The target is a fungal BolA-like protein.

Target sequence: MPVAQSHLEAQIKSKLEAEHVEVTDTSNGCGQSFEVVIVSKLFAGKPLLSRHRMVNEALKDEISQIHAFSQKTFTPEQWAAQQQ

Starting binder sequence: SKKKKLKKFLKKLKKLLKEVKKYEGNLTYMEFFNLSDKYMGGDDEEVQMVMDYVQANSGDYVKGLEKLIKEVEKAIAQ

Folding the sequences together gives this model.
């Protein structure tokens, strides 16, 4: 079943306690490829790969059938630094 | 030691690329992530670099790996 962009956004917010989420369907609306930005305090103290594993586990039902998934993970502090 | 580590990484990358090509574009994100983890032997830094290059190439696993292989070859040649 294709993954709706809004559903993925809602799952990210709830399962990862995200303060900010950006979801882009990179398959022109086909629901096959997504790029996400996730800002969560749950990423604090975790190396990047550990963050990716955390996201993969939390969203496994949503992303198990998609072709491509690109994730950028930030703590709120890292995200604030990006906005400078 | 740095060059030796890079040569080991290159060998693993080439094996991974060969495996990924067998899927002929039908590889899911989770399958690719699991293959990368397996072929890098659990080296988290190497898996991270693989995923970064794939993400920088719009999730095209073959192109991402080919670009990473070229960069590692360049680093070995220096």
């Amino acid at each position: 079943m294709p993954v709706a962009q809004s559903h993925l956004e809602a799952q990210i917010k709830s399962k990862l306690e995200a303060e900010h989420v950006e979801v882009t369907d990179t398959s022109n609306g086909c629901g096959q490829s997504f790029e996400v930005v996730i800002v969560s305090k749950l990423f604090a103290g975790k190396p990047l790969l550990s963050r990716h594993r955390m996201v993969n586990e939390a969203l496994k039902d949503e992303i198990s059938q998609i072709h491509a998934f690109s994730q950028k993970t930030f703590t709120p502090e890292q995200w604030a630094a990006q906005q400078q | 030691s740095k060059k030796k580590k890079l040569k080991k990484f290159l060998k693993k990358l080439k094996k991974l690329l060969k495996e990924v090509k067998k899927y002929e574009g039908n590889l899911t994100y989770m399958e690719f992530f699991n293959l990368s983890d397996k072929y890098m032997g659990g080296d988290d830094e190497e898996v991270q670099m693989v995923m970064d290059y794939v993400q920088a190439n719009s999730g095209d696993y073959v192109k991402g790996l080919e670009k990473l292989i070229k960069e590692v070859e360049k680093a070995i040649a220096q």

All structures here are computed rather than measured, so every effect on binding is a prediction.

## Mutant 1

Problem: Binder Gln48 rests against target Leu48. What does Gln48→Met do?

Solution: Predicted binding is about the same, so the starting design remains the running best. Methionine reaches target Leu48, Leu49 and His52, but the wider contact brings no evident gain.

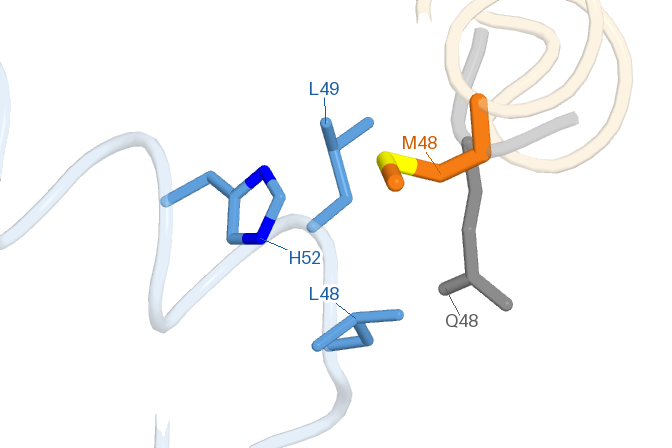
Gln48→Met is shown with the old side chain gray, the new one orange, and target Leu48, Leu49 and His52 blue. Throughout, dashed lines are the polar contacts of just the one model drawn; a bond that most other predictions lack is treated as absent in the text.

## Mutant 2

Problem: Binder Gln55 lies against Ser70 in a target strand. How does Gln55→Thr fare?

Solution: Predicted binding is weaker, and glutamine stays. The binder cannot be placed reliably; threonine may be too short to reach the strand.

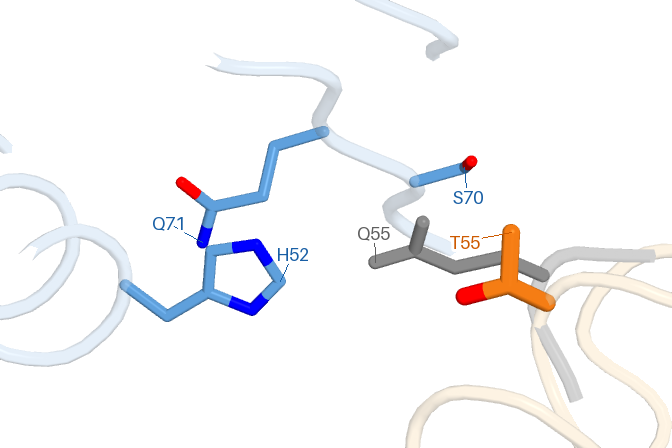
Gln55→Thr is shown with target His52, Ser70 and Gln71.

## Mutant 3

Problem: Binder Asp37 and Asp44 form salt bridges with target Arg53, while Asp44 and Gln48 touch target Leu49 and Leu48, respectively. What follows from Asp37→Thr/Asp44→Thr/Gln48→Glu?

Solution: The set is predicted to be damaging and is dropped. No dependable complex emerges, perhaps because both salt bridges go at once.

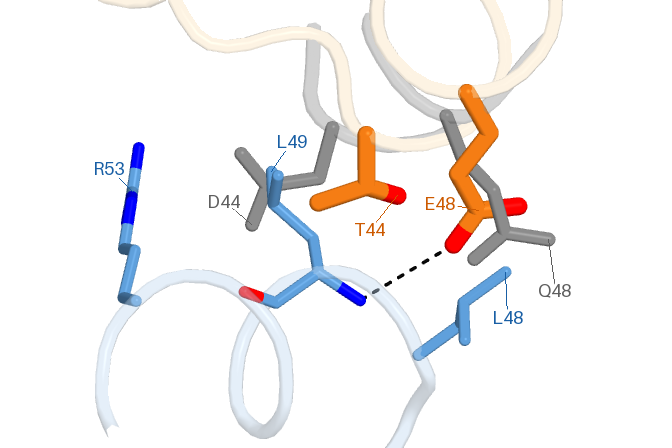
Gln48→Glu/Asp44→Thr appears with target Leu48, Leu49 and Arg53.

## Mutant 4

Problem: Thr28, in a binder loop, only grazes target Ser64, Ile66 and His67. What about Thr28→Leu?

Solution: Predicted binding is stronger, and Leu28 joins the running best. It settles against target loop residues Gln65 and His67, where its larger, nonpolar side chain probably buries more surface.

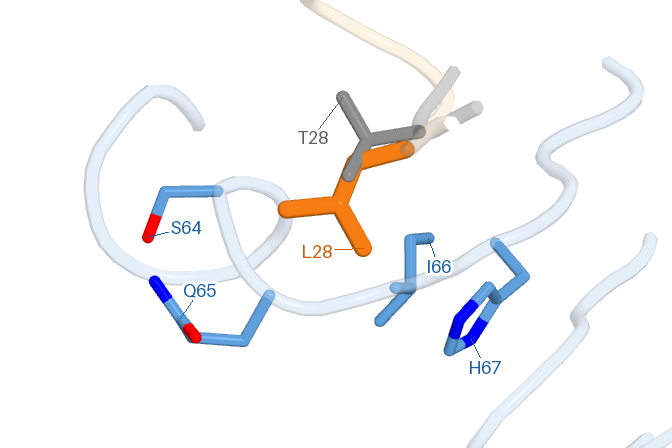
Thr28→Leu appears with target Ser64, Gln65, Ile66 and His67.

## Mutant 5

Problem: Binder Leu28 touches target Gln65 and His67, Asp37 pairs with target Arg53, and Gln55 hydrogen-bonds to target Ser70. How does Leu28→Thr/Asp37→Leu/Gln55→Met compare?

Solution: With weaker predicted binding, it is set aside. Its placement is uncertain. Losing the leucine's packing plausibly contributes, though no change is isolated.

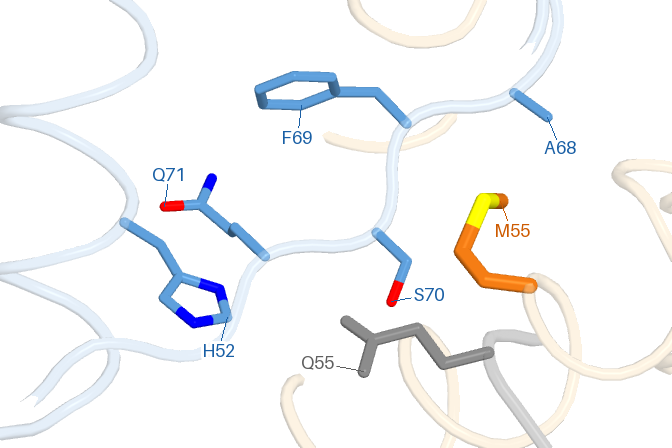
Gln55→Met is drawn with target His52, Phe69, Ser70 and Gln71.

## Mutant 6

Problem: Binder Glu24 and Asn34 make no lasting target contact, while Leu28 meets target Gln65 and His67. What does Glu24→Ala/Leu28→Thr/Asn34→Asp do?

Solution: Predicted binding is weaker, so the running best stands. Thr28 merely skims the target. Binder Leu27 and Tyr29 gain backbone hydrogen bonds to target His67, but Tyr29 loses contact with target Ala68. The lost packing may outweigh the added bonds.

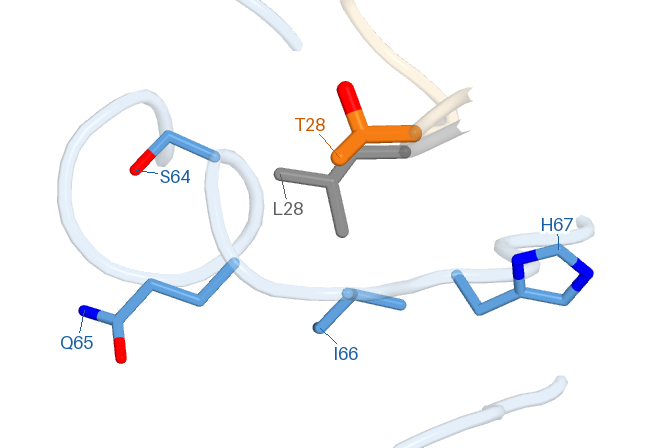
Leu28→Thr is drawn with target Ser64, Gln65, Ile66 and His67.

## Mutant 7

Problem: Binder Tyr29 hydrogen-bonds to target Asn56 and Gln71 and nestles among Ile63, Ile66, Ala68 and Phe69. Beside it, Leu28 touches target Gln65 and His67, and Met30 touches target Asn56 and Ile63. What comes of Leu28→Tyr/Tyr29→Ile/Met30→Tyr?

Solution: The trio is predicted to be severely damaging and is discarded. No reliable arrangement is found. One likely cause is that isoleucine lacks both the ring and the hydroxyl of Tyr29.

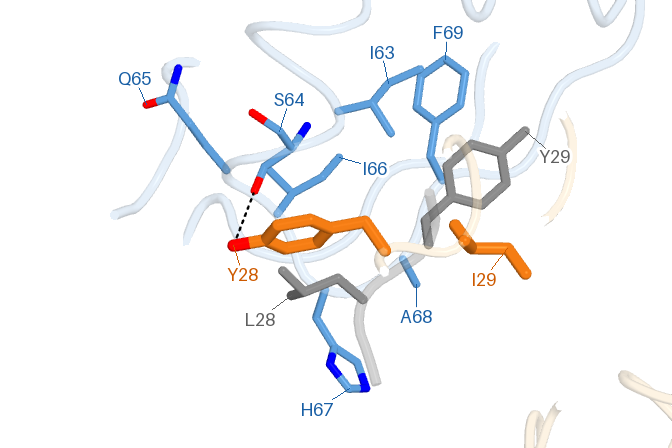
Tyr29→Ile/Leu28→Tyr is shown with target Ile63 through Phe69.

## Mutant 8

Problem: Binder Leu28 meets target Gln65 and His67, Phe33 covers target Leu49 and Arg53, and Val47 touches that same leucine. How does Leu28→Arg/Phe33→Tyr/Val47→Arg fare?

Solution: Predicted binding is far weaker, and nothing is kept. The contacts are uncertain, but burying a charge against target Leu49, near positive Arg53, could be costly.

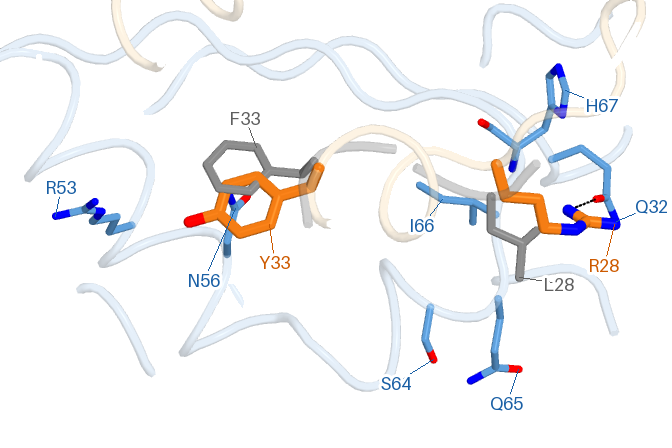
Leu28→Arg/Phe33→Tyr is shown with target Arg53, Asn56, Gln65 and His67.

## Mutant 9

Problem: Binder Tyr29 hydrogen-bonds to target Asn56 and Gln71, and Gln55 to target Ser70. What happens with Tyr29→Phe/Gln55→Pro?

Solution: The pair is predicted to be damaging and is left behind. The complex is poorly defined. Phenylalanine lacks the bonding hydroxyl and proline tends to disrupt helices, so either could be responsible.

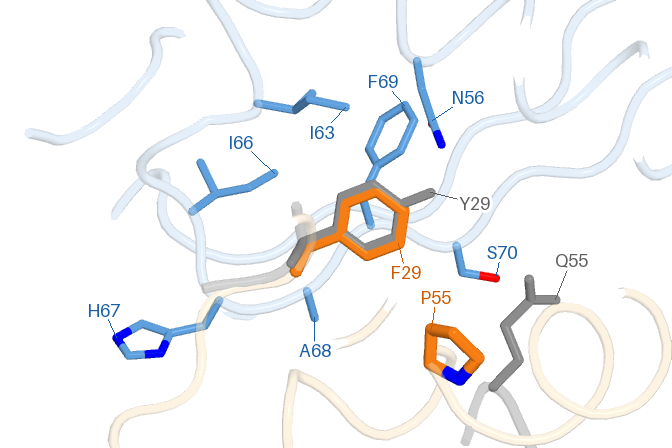
Tyr29→Phe/Gln55→Pro appears with target Asn56, Ile63, Phe69 and Ser70.

## Mutant 10

Problem: Binder Tyr29 bonds to target Asn56 and Gln71, Asp44 meets target Leu49 and Arg53, and Gln48 now just brushes target Leu48, Leu49 and His52. What about Tyr29→Phe/Asp44→Ile/Gln48→His?

Solution: Much weaker predicted binding leaves the running best unchanged. No trustworthy placement results, possibly because the hydroxyl's hydrogen bonds and a salt bridge are removed together.

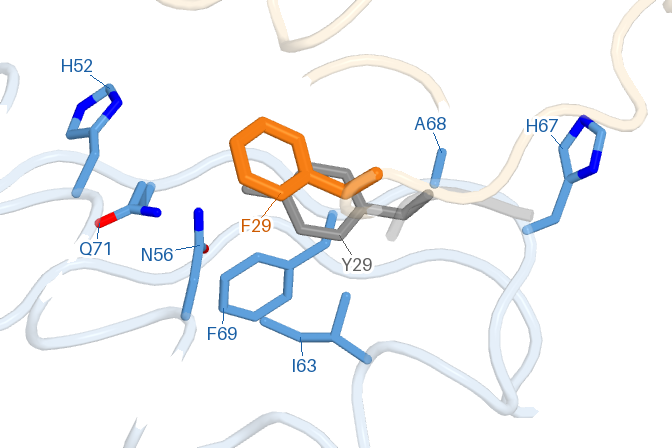
Tyr29→Phe appears with target Asn56, Ile63, Phe69 and Gln71.

## Mutant 11

Problem: Binder Gln48 grazes target Leu48, Leu49 and His52, while binder Lys70 has no steady target partner. What does Gln48→Met/Lys70→Ala do?

Solution: The pair is predicted to be advantageous, and both changes carry forward. Methionine packs against those helical target residues, plausibly suiting the leucines, while Ala70 stays out of contact. Since Gln48→Met alone is neutral in the starting design, the gain may depend on Ala70 or Leu28.

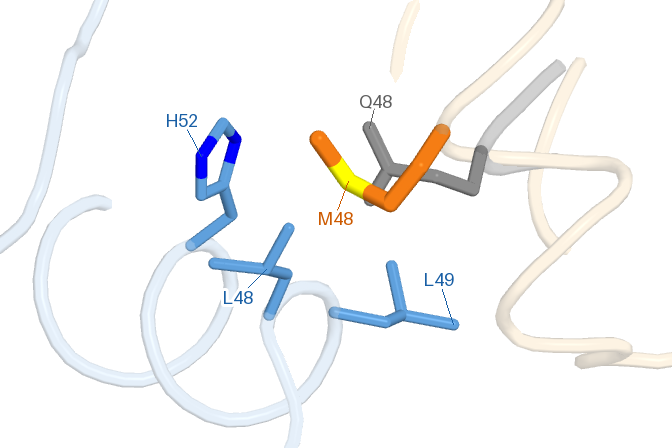
Gln48→Met is drawn with target Leu48, Leu49 and His52.

## Mutant 12

Problem: Leu27, in a binder loop, lightly touches target His67. Does Leu27→Arg matter?

Solution: Predicted binding is weaker, so leucine stays. Arginine makes the same faint contact, which leaves the loss unexplained.

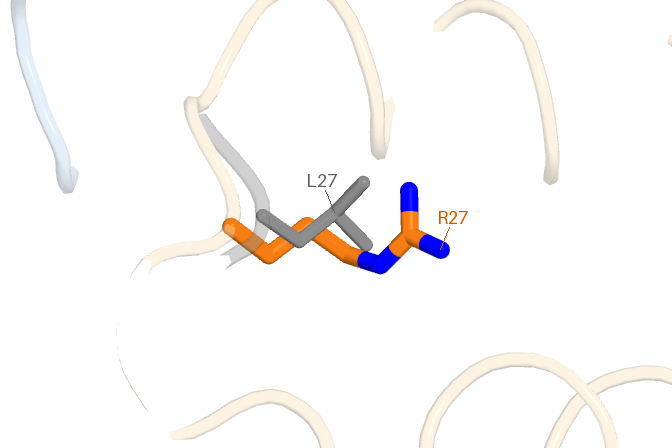
Leu27→Arg is shown in close-up.

## Mutant 13

Problem: Met30, in the binder's second helix, leans on target Asn56 and Ile63. What follows from Met30→Ser?

Solution: This change alone is predicted to be highly damaging, and methionine is retained. The binder finds no dependable position; small, polar serine probably cannot cover target Ile63.

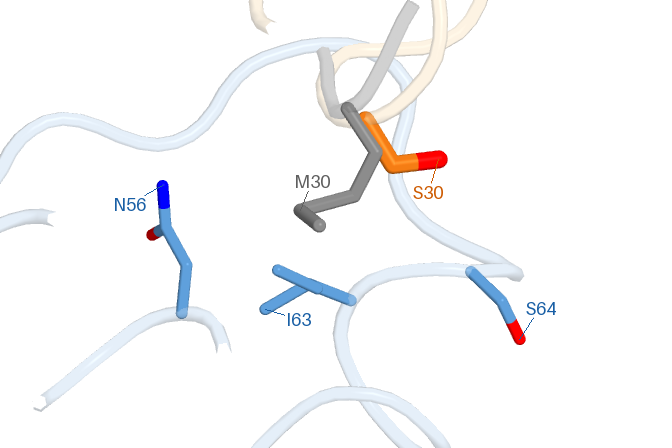
Met30→Ser is shown with target Asn56, Ile63 and Ser64.

## Mutant 14

Problem: Binder Asp37 forms a salt bridge with target Arg53, whereas binder Asp52 and Ser58 lack steady target contacts. How does Asp37→Leu/Asp52→Ile/Ser58→Lys compare?

Solution: Predicted binding is stronger, and all three enter the running best. Leu37 lies against target Arg53, Ile52 makes no lasting contact, and Lys58 skims target Ala68. Packing along the arginine's carbon chain may replace the salt bridge, though no single change can claim the gain.

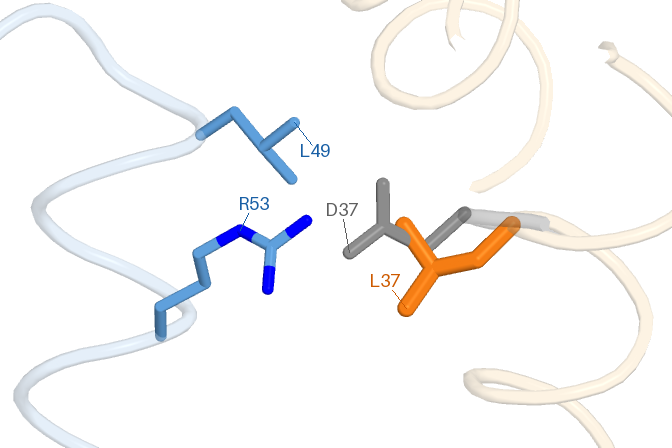
Asp37→Leu appears with target Leu49 and Arg53.

## Mutant 15

Problem: Lys12 and Val54, in the binder's first and third helices, have no regular contact with the target. What does Lys12→Arg/Val54→Ala do?

Solution: The pair is predicted to be advantageous and is kept. Neither new residue engages the target, although binder Tyr29 regains a backbone hydrogen bond with target His67. The effect is presumably indirect.

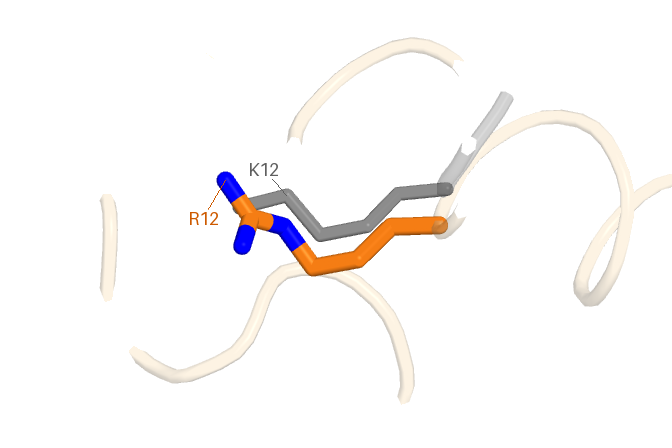
Lys12→Arg appears in close-up.

## Mutant 16

Problem: Binder Gln55 now touches target Ser70 and hydrogen-bonds to target His52 and the Gln71 backbone. How does Gln55→Glu fare?

Solution: Stronger predicted binding brings Glu55 into the running best. The contacts are unchanged, but a carboxylate of similar shape may accept those hydrogen bonds more strongly.

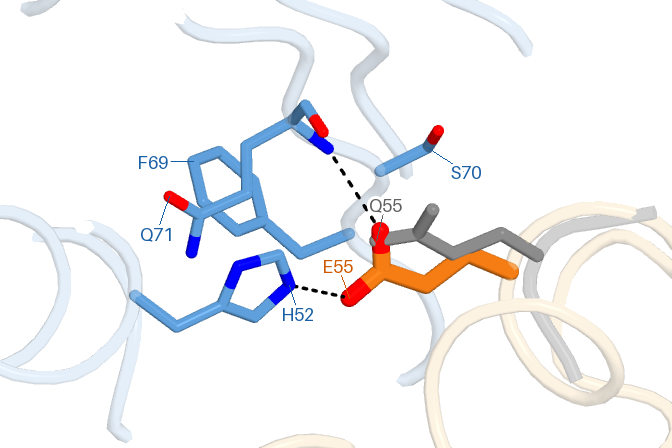
Gln55→Glu is drawn with target His52, Phe69, Ser70 and Gln71.

## Mutant 17

Problem: Binder Leu28 touches target Gln65, Met48 covers target Leu48, Leu49 and His52, and Lys58 brushes target Glu35 and Ala68. What comes of Leu28→Thr/Met48→Gln/Lys58→Ser?

Solution: Predicted binding is far weaker, and the set is dropped. Thr28 and Ser58 only graze the target. Gln48 touches both target leucines and bonds to the Leu49 backbone, but loses His52. Reduced nonpolar packing is a likely cause.

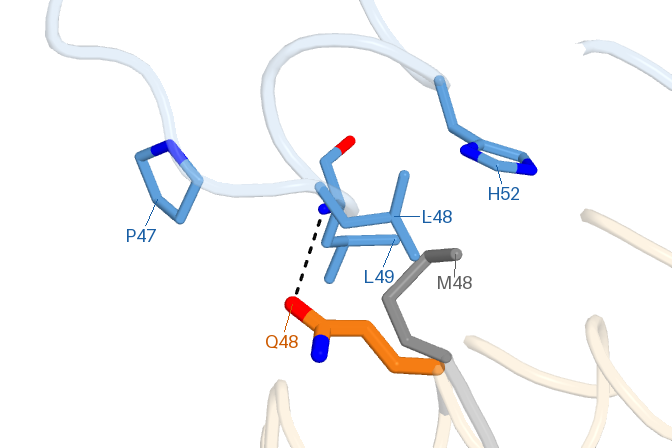
Met48→Gln is drawn with target Pro47, Leu48, Leu49 and His52.

## Mutant 18

Problem: Binder Leu28 rests on target Gln65, and Glu55 bonds to target His52 and the Gln71 backbone. What about Leu28→His/Glu55→Leu?

Solution: The pair is predicted to be strongly damaging and is not kept. His28 contacts target Gln65 and Ile66, while Leu55 lies along target Ala68, Phe69 and Ser70. The lost hydrogen bonds probably matter, though histidine may share the blame.

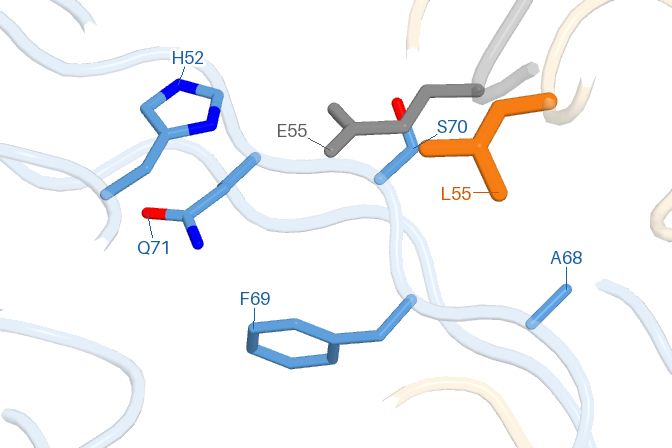
Glu55→Leu is shown with target His52 and Ala68 through Gln71.

## What the target wants

The overall best is mutant 16, with far stronger predicted binding than the start. It carries Lys12→Arg/Thr28→Leu/Asp37→Leu/Gln48→Met/Asp52→Ile/Val54→Ala/Gln55→Glu/Ser58→Lys/Lys70→Ala.

Final binder sequence: SKKKKLKKFLKRLKKLLKEVKKYEGNLLYMEFFNLSLKYMGGDDEEVMMVMIYAEANKGDYVKGLEKLIAEVEKAIAQ

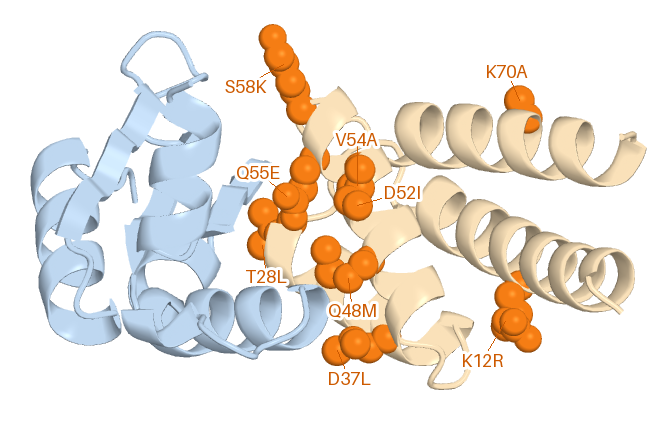
The final complex shows the target in pale blue, the binder in pale orange, and the changed side chains as orange spheres.

The predictions favor a binder built around Tyr29, which packs against target Ile63, Ala68 and Phe69 and hydrogen-bonds to Asn56 and Gln71. Sizable nonpolar neighbors flank it: Leu28 against target Gln65, and Met30 against target Asn56 and Ile63. Backbone-mediated hydrogen bonds tie binder Leu27, Tyr29, Gly59 and Tyr61 to target His67.

Around target Leu49, the favored surface is mostly nonpolar, made of binder Phe33, Leu37, Val47 and Met48 alongside Asp44. At binder position 55, the predictions prefer glutamate, which reaches target His52 and the Gln71 backbone.

They disfavor arginine at binder position 27, threonine at 28 or 55, and especially serine at 30. Replacing binder Tyr29 or Asp44, or putting arginine at 47, also looks best avoided, though that evidence comes only from combined changes.